# Tuning a nanobody against a Serratia nucleotidyltransferase domain-containing protein

The target, a nucleotidyltransferase domain-containing protein from Serratia (possibly a single domain of it): MALIPTVTAFPLQQAFIPLLEALTAELPRQFPALIHSIYLYGSVARGEALPGVSDLDITLLLIKPADSGVLQRLEAWRQAFQLEQRLVSKVDFDIGCVDEALAPEHHDSWGFWLKHHCRCLWGEDVSAVFPLFQPDRRIALAVNADLYRVLTRYREQLLQQGRYRMRGA

The starting nanobody, numbered sequentially along the chain: QVQLVESGGGLVQAGGSLRLSCTASGRTLSDFEVAWFRQAPGKEREFLATVWRNSDATYYMDSVKGRFTISRDKGKNTVYLQMDSLKPEDTAVYYCTARLVGIDAADYWGQGTQVTVSS

All structures and outcomes here are computed predictions, and none has been confirmed by experiment.

## Candidate 1: N54L

Between the starting design and its N54L variant, neither is predicted to be the better binder. Asn54, in the nanobody's CDR2, hydrogen-bonds to target Glu124 through both backbone and side chain. Leucine keeps the backbone bond and replaces the other with packing, while neighboring Arg53 loses its own bond to Glu124. The exchanges seem to cancel, and the starting design remains the incumbent, our best so far.

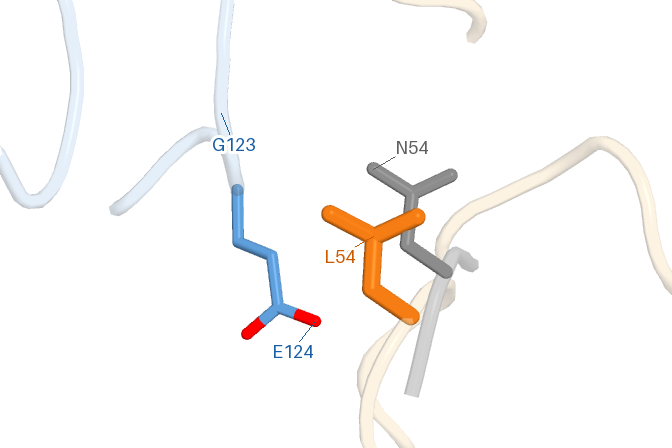
N54L beside target Gly123 and Glu124, with the old side chain in gray, the new one in orange and target residues in blue. In every panel, a dashed line is a polar contact in that particular model; some don't hold up in repeat predictions, and the text doesn't count them.

## Candidate 2: Y59F/I103K

Swapped into the incumbent, Y59F/I103K severely impairs predicted binding, leaving no reliable pose. The nanobody's Tyr59 rests on target Leu102, while Ile103 in CDR3 sits against target Leu12, Ile17 and Leu20. A charged lysine looks ill suited to that greasy patch, though the loss of the tyrosine hydroxyl may also contribute.

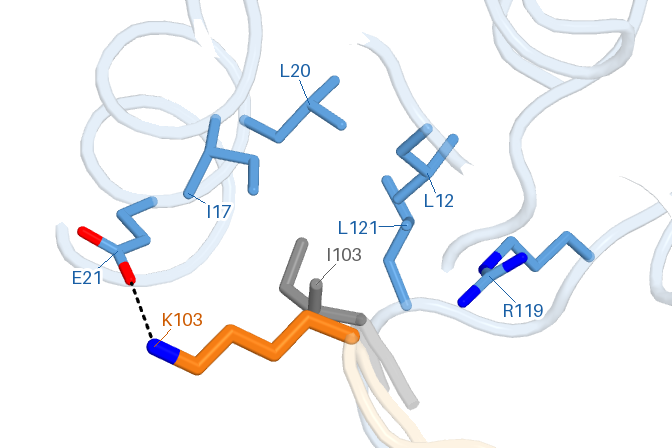
I103K with target Leu12, Ile17, Leu20 and Glu21.

## Candidate 3: R99Y

According to the structural model, R99Y increases predicted binding. Arg99 in CDR3 forms a salt bridge with target Asp125 and a hydrogen bond with Ser127, but also brings its positive charge close to target Lys115. Tyrosine instead hydrogen-bonds to that lysine and still touches Ala128.

Relieving the repulsion plausibly outweighs the lost bonds, including a salt bridge from the nanobody's Asp107 to Lys115. Its Val101, Ile103 and Trp109 also gain packing. This becomes the incumbent.

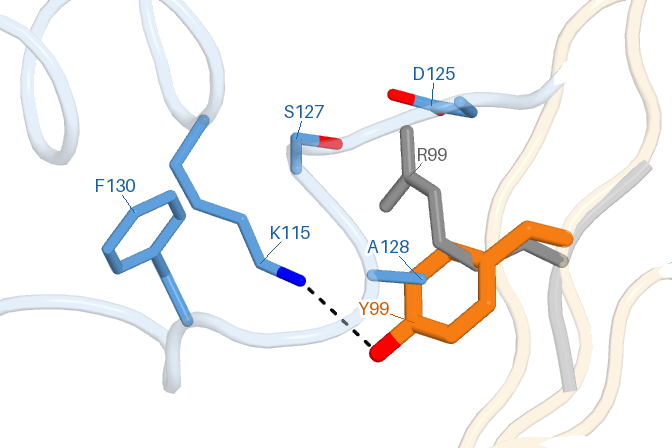
R99Y among target Lys115, Asp125, Ser127 and Ala128.

## Candidate 4: I103Y

Carrying I103Y, the nanobody is expected to be a weaker binder than the incumbent. Tyrosine keeps isoleucine's contacts with target Ile17, Leu20 and Glu21, reaches Leu12 and Leu121, and hydrogen-bonds to Thr24. However, the nanobody's Val101 loses target Leu121 and its Trp109 loses target Leu132. The larger ring may gain local contacts at the expense of the wider fit.

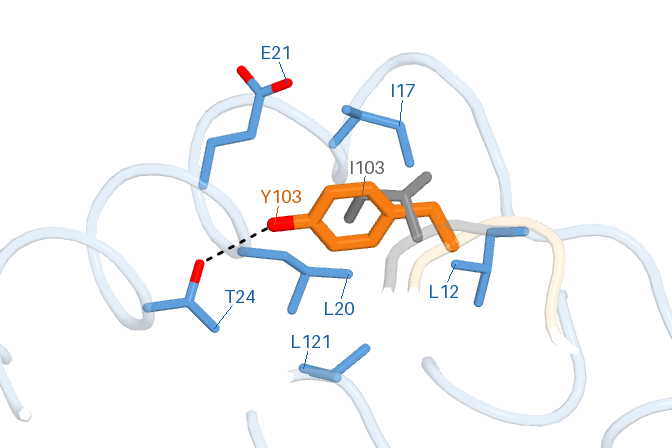
I103Y against target Leu12, Ile17, Leu20, Glu21 and Thr24.

## Candidate 5: V101I/G102T

V101I/G102T is predicted to impair binding drastically, and the model cannot place the variant with confidence. In the incumbent, Val101 lies against a target strand at Cys120, Leu121 and Trp122, and Gly102 makes a backbone-to-backbone hydrogen bond with Cys120. Both mutations add bulk where the chains run close together, so either could disturb the pairing.

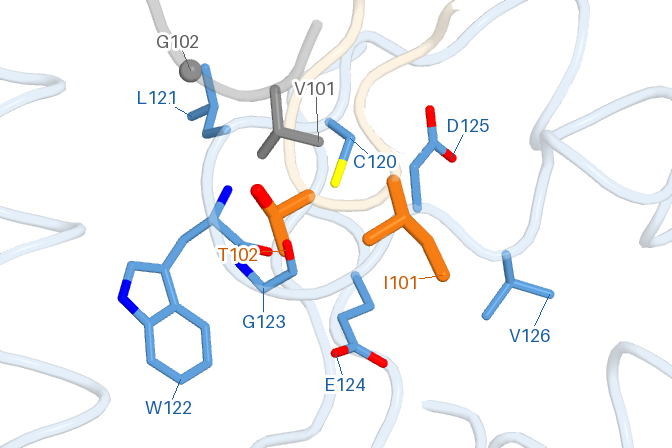
V101I/G102T laid onto the incumbent's pose, near target Cys120, Leu121 and Trp122.

## Candidate 6: V101L

Of the incumbent and the V101L variant, the incumbent is by far the better predicted binder. Changing this one CDR3 residue is enough to lose a dependable pose. Leucine is hydrophobic like valine, but it is longer and branches farther from the backbone, which may fit poorly against target Cys120 and Trp122.

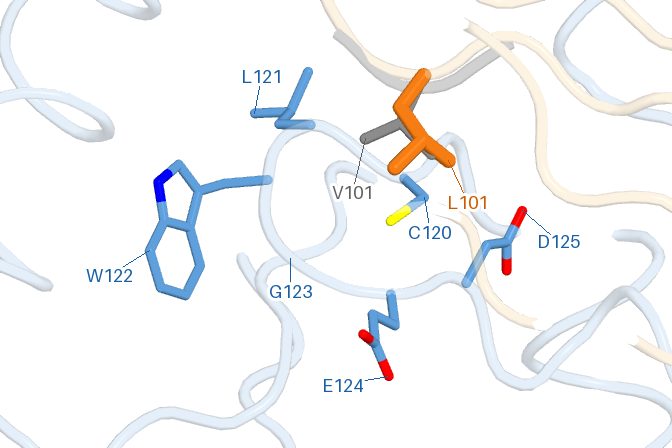
V101L beside target Cys120, Leu121 and Trp122.

## Candidate 7: S55D/G102N

Introducing S55D/G102N sharply reduces predicted binding, and no convincing complex emerges. Ser55 in CDR2 only grazes target Glu124, but aspartate would put a like charge beside it. Asparagine, meanwhile, adds a side chain where the nanobody's Gly102 meets the target backbone. Both explanations are plausible, and this pair cannot separate them.

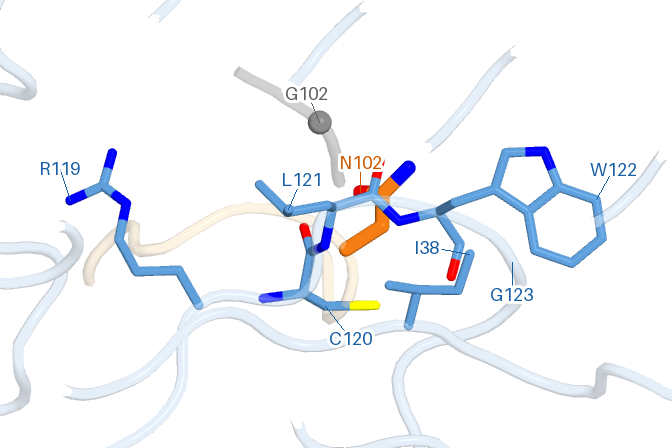
G102N laid onto the incumbent's pose, near target Arg119, Cys120 and Leu121.

## Candidate 8: S55T/Y99I

In the model, S55T/Y99I leaves predicted binding essentially unaffected. The nanobody's Thr55, like the serine, hardly meets the target. Its Ile99 gives up tyrosine's hydrogen bond to target Lys115 and packs against Asp125 and Ala128. That suggests the earlier gain at position 99 owes more to removing arginine than to any bond unique to tyrosine. The incumbent keeps Ser55 and Tyr99.

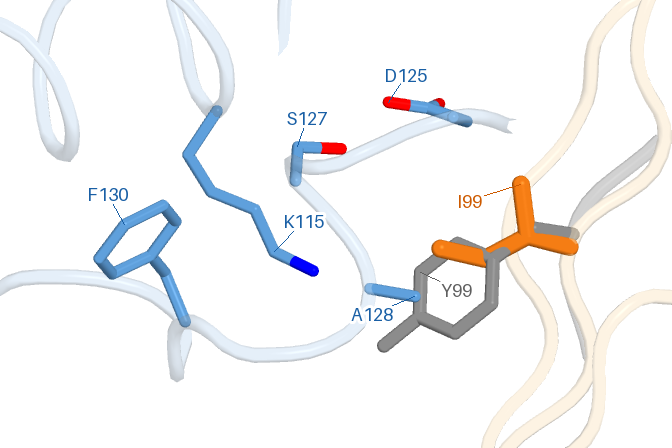
Y99I among target Lys115, Asp125 and Ala128.

## Candidate 9: E33D/A105S

With E33D/A105S, the nanobody is predicted to be a much weaker binder, with no trustworthy pose. Glu33 in CDR1 hydrogen-bonds to the backbone of target Asp125 and touches Ala128. Aspartate is one carbon shorter and may not reach. Ala105 in CDR3 makes only glancing contact, so the shortened acid is the likelier cause, though it is not tested alone.

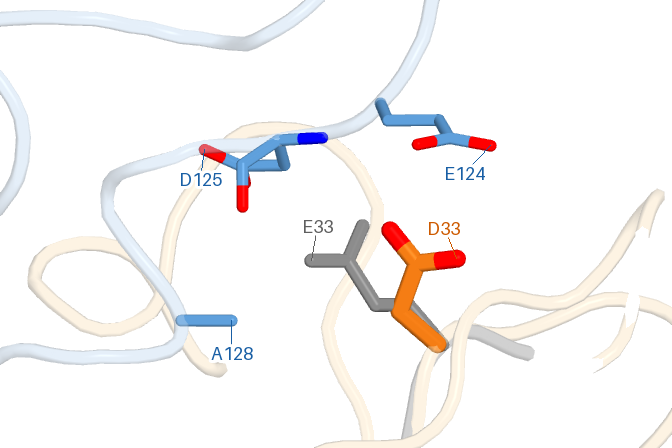
E33D laid onto the incumbent's pose, near target Glu124, Asp125 and Ala128.

## Candidate 10: A105S/D107Q

A105S/D107Q is predicted to improve binding. Where the nanobody's Ala105 only brushes the target, serine hydrogen-bonds to target Arg119 through both backbone and hydroxyl, although Ile103 loses its backbone bond to that arginine. Gln107 gives up aspartate's hydrogen bond to target Thr8 and makes little contact.

The serine's bonds are an appealing explanation, but removing the charge at 107 could matter too. Both mutations enter the incumbent, and seeing serine tolerated here adds to the suspicion on E33D.

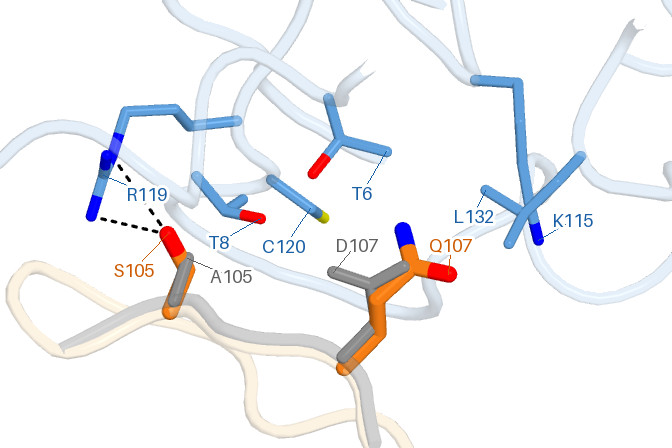
A105S/D107Q near target Thr8, Lys115, Arg119 and Leu132.

## Candidate 11: F32L/N54L

Set against the incumbent, the F32L/N54L variant is predicted to be much the better binder. In the incumbent, Asn54 merely packs against target Glu124, whereas leucine covers both Gly123 and Glu124 and makes a backbone hydrogen bond to the latter. The nanobody's Trp52 gains target Val126 and Val129, and its Tyr99 packs against Lys115.

Position 32 in CDR1 has no consistent target contact with either side chain, so any effect there is presumably indirect. N54L was neutral in candidate 1, which points to help from F32L or from the intervening CDR3 changes. Both mutations are carried forward.

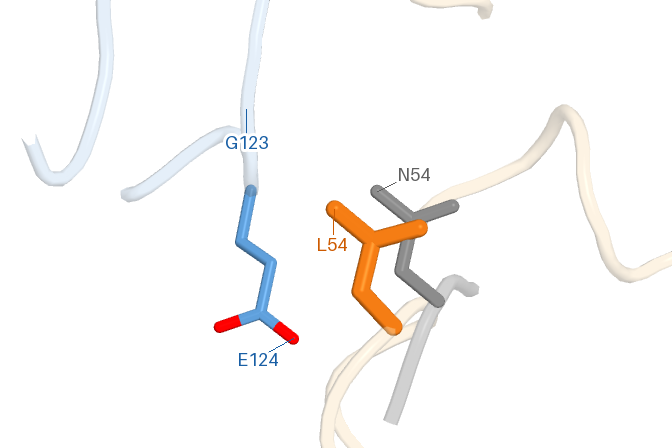
N54L beside target Gly123 and Glu124.

## Candidate 12: W52F/A106T

Placed in the new incumbent, W52F/A106T badly impairs predicted binding, and the pose becomes uncertain. Trp52 in CDR2 spans target Glu124, Val126 and Val129, a stretch that phenylalanine's smaller ring may fail to cover. Ala106 in CDR3 scarcely touches target Thr8, but the bulkier threonine cannot be excluded as a cause.

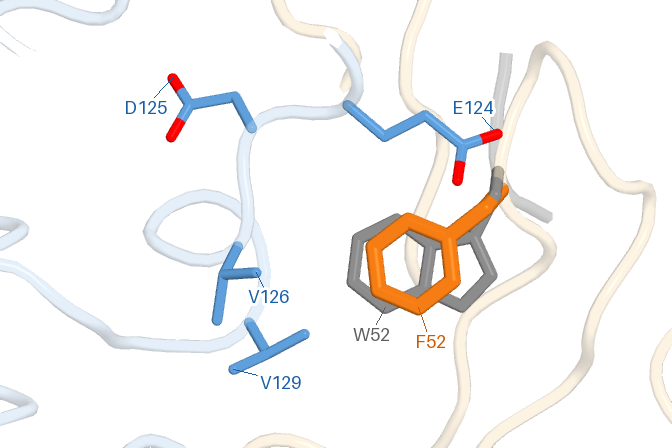
W52F with target Glu124, Val126 and Val129.

## Candidate 13: W52I/S105D

The model predicts that W52I/S105D greatly decreases binding, and it offers no credible pose. Isoleucine removes the nanobody's broad aromatic surface at 52 altogether. Aspartate at 105 might be expected to pair with target Arg119, yet the combination shows no such benefit. Two heavy losses now involve replacing Trp52, each alongside another mutation.

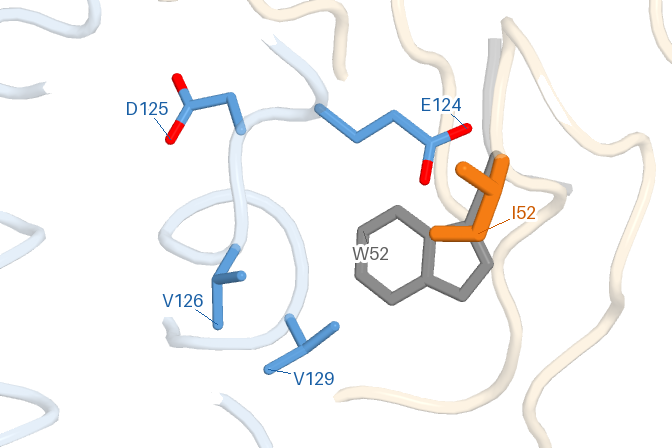
W52I laid onto the incumbent's pose, near target Glu124, Val126 and Val129.

## Candidate 14: V101I/S105Y

Bearing V101I/S105Y, the nanobody is expected to be a weaker binder than the incumbent. Its Ile101 keeps valine's contacts with target Cys120 and Trp122 and adds Asp125. Tyr105 trades serine's bonds to target Arg119 for broader packing and a hydrogen bond to Asp125. Elsewhere, the nanobody's Glu33 loses target Ala128 and its Trp52 loses Val129, so the added bulk may shift the fit.

Since Ile101 can dock in this setting, G102T looks the likelier cause of candidate 5's larger loss.

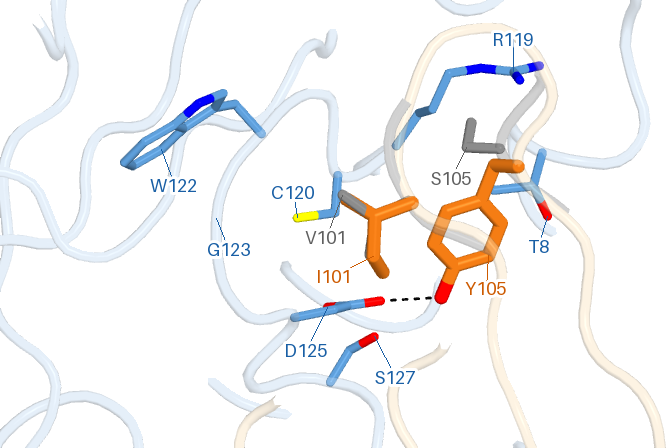
V101I/S105Y near target Arg119, Cys120, Trp122 and Asp125.

## Candidate 15: E33Y/L54F

E33Y/L54F is predicted to impair binding severely, with no well-defined complex. Tyrosine removes a like charge between the nanobody's Glu33 and target Glu124, but also the carboxylate that bonds to the backbone of Asp125. Phenylalanine enlarges position 54 next to target Gly123. Two new rings may be too much for this target loop, though their separate effects are unknown.

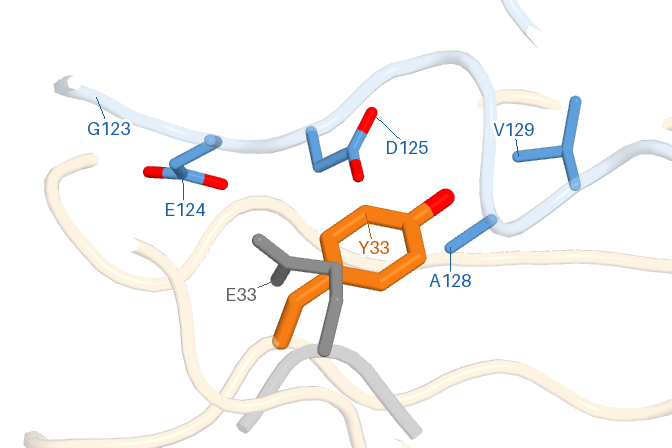
E33Y near target Glu124, Asp125 and Ala128.

## Candidate 16: L54D/V101P

Compared with the L54D/V101P variant, the incumbent is the far better predicted binder, and the variant finds no secure pose. Aspartate replaces the nanobody's Leu54 with a negative charge beside target Glu124. Proline constrains the CDR3 backbone just before Gly102's bond to target Cys120. Either could account for the loss.

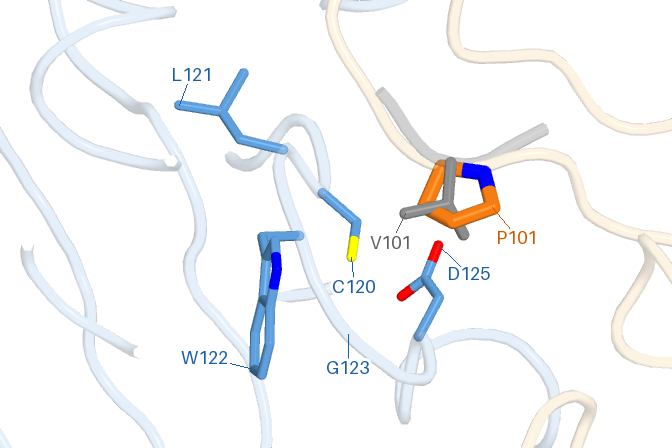
V101P beside target Cys120, Leu121 and Trp122.

## Candidate 17: L54N

Restoring asparagine with L54N impairs predicted binding. The nanobody's Asn54 still packs against target Glu124 and keeps the backbone bond, but loses leucine's contact with Gly123. Its Glu33 also loses the bond to target Asp125 and the contact with Ala128.

This isolates a contribution from Leu54 in the present background, perhaps through seating neighboring residues. The drop is smaller than candidate 11's gain, so Leu32 may contribute as well.

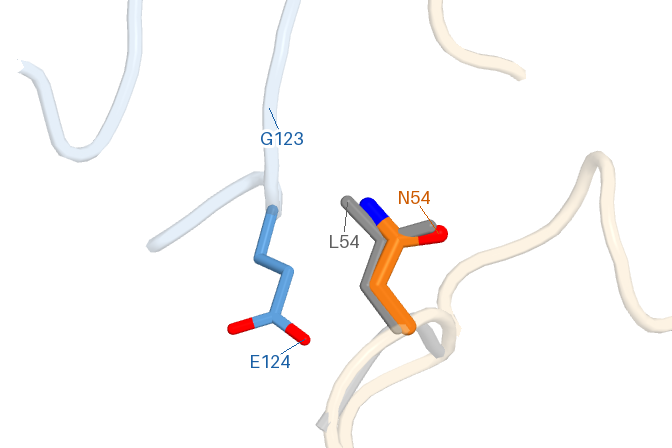
L54N beside target Gly123 and Glu124.

## Candidate 18: G102H/S105I

By the model's account, G102H/S105I steeply decreases predicted binding and leaves the pose unresolved. Histidine puts a ring where the nanobody's Gly102 pairs with target Cys120, and isoleucine removes the Ser105 hydroxyl that bonds to target Arg119. Every replacement of Gly102 has accompanied a large loss, though always with a second mutation present.

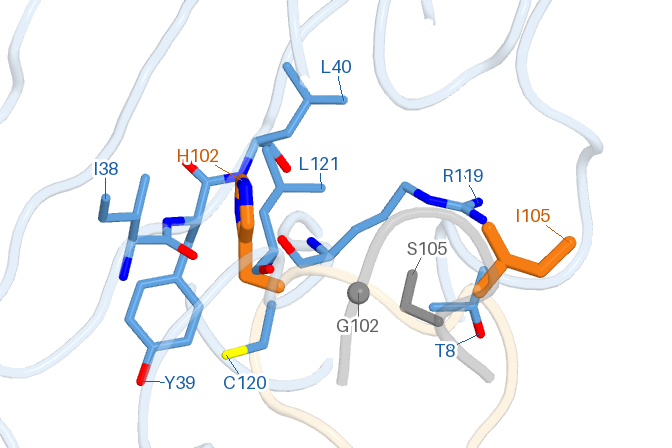
G102H/S105I laid onto the incumbent's pose, near target Arg119, Cys120 and Leu121.

## What this target wants

The best design overall is candidate 11, which carries F32L/N54L/R99Y/A105S/D107Q. It has a confidently modeled interface and is predicted to bind far better than the starting nanobody.

Its sequence: QVQLVESGGGLVQAGGSLRLSCTASGRTLSDLEVAWFRQAPGKEREFLATVWRLSDATYYMDSVKGRFTISRDKGKNTVYLQMDSLKPEDTAVYYCTAYLVGIDSAQYWGQGTQVTVSS

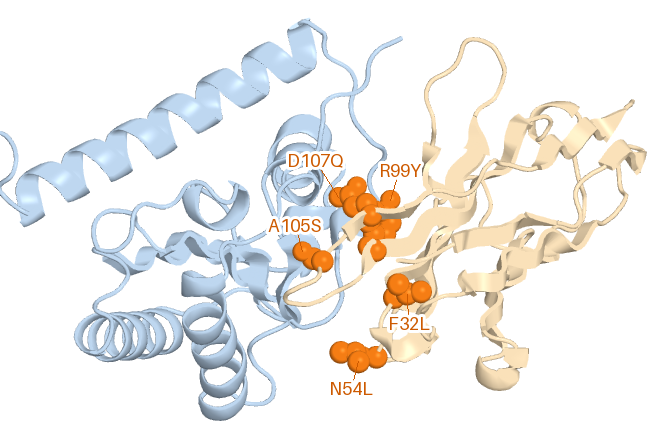
The final complex, with the target in pale blue, the nanobody in pale orange and side chains that differ from the start as orange spheres.

In CDR3, the predictions favor a close fit along the target strand from Arg119 to Trp122: compact valine at 101, glycine at 102 for backbone pairing, and a small hydrogen-bonding serine at 105. Isoleucine at 103 suits the hydrophobic patch around target Ile17 and Leu20. Position 99 does best uncharged beside target Lys115, with tyrosine or apparently isoleucine.

Around target Gly123 to Val129, they favor the reach of the nanobody's Glu33, the broad ring of Trp52 and, in the later background, leucine at 54. Leu32 and Gln107 arrive in successful pairs, but their individual value is unresolved. Framework Phe37, Phe47 and Trp109, never mutated here, add hydrophobic packing against target Val129 to Leu132.

The predictions argue against extra bulk at nanobody positions 101 to 103 and against positive charge at 99. More tentatively, since the evidence comes from paired mutations, they disfavor lysine at 103, shrinking Glu33 or Trp52, and placing new acids beside target Glu124.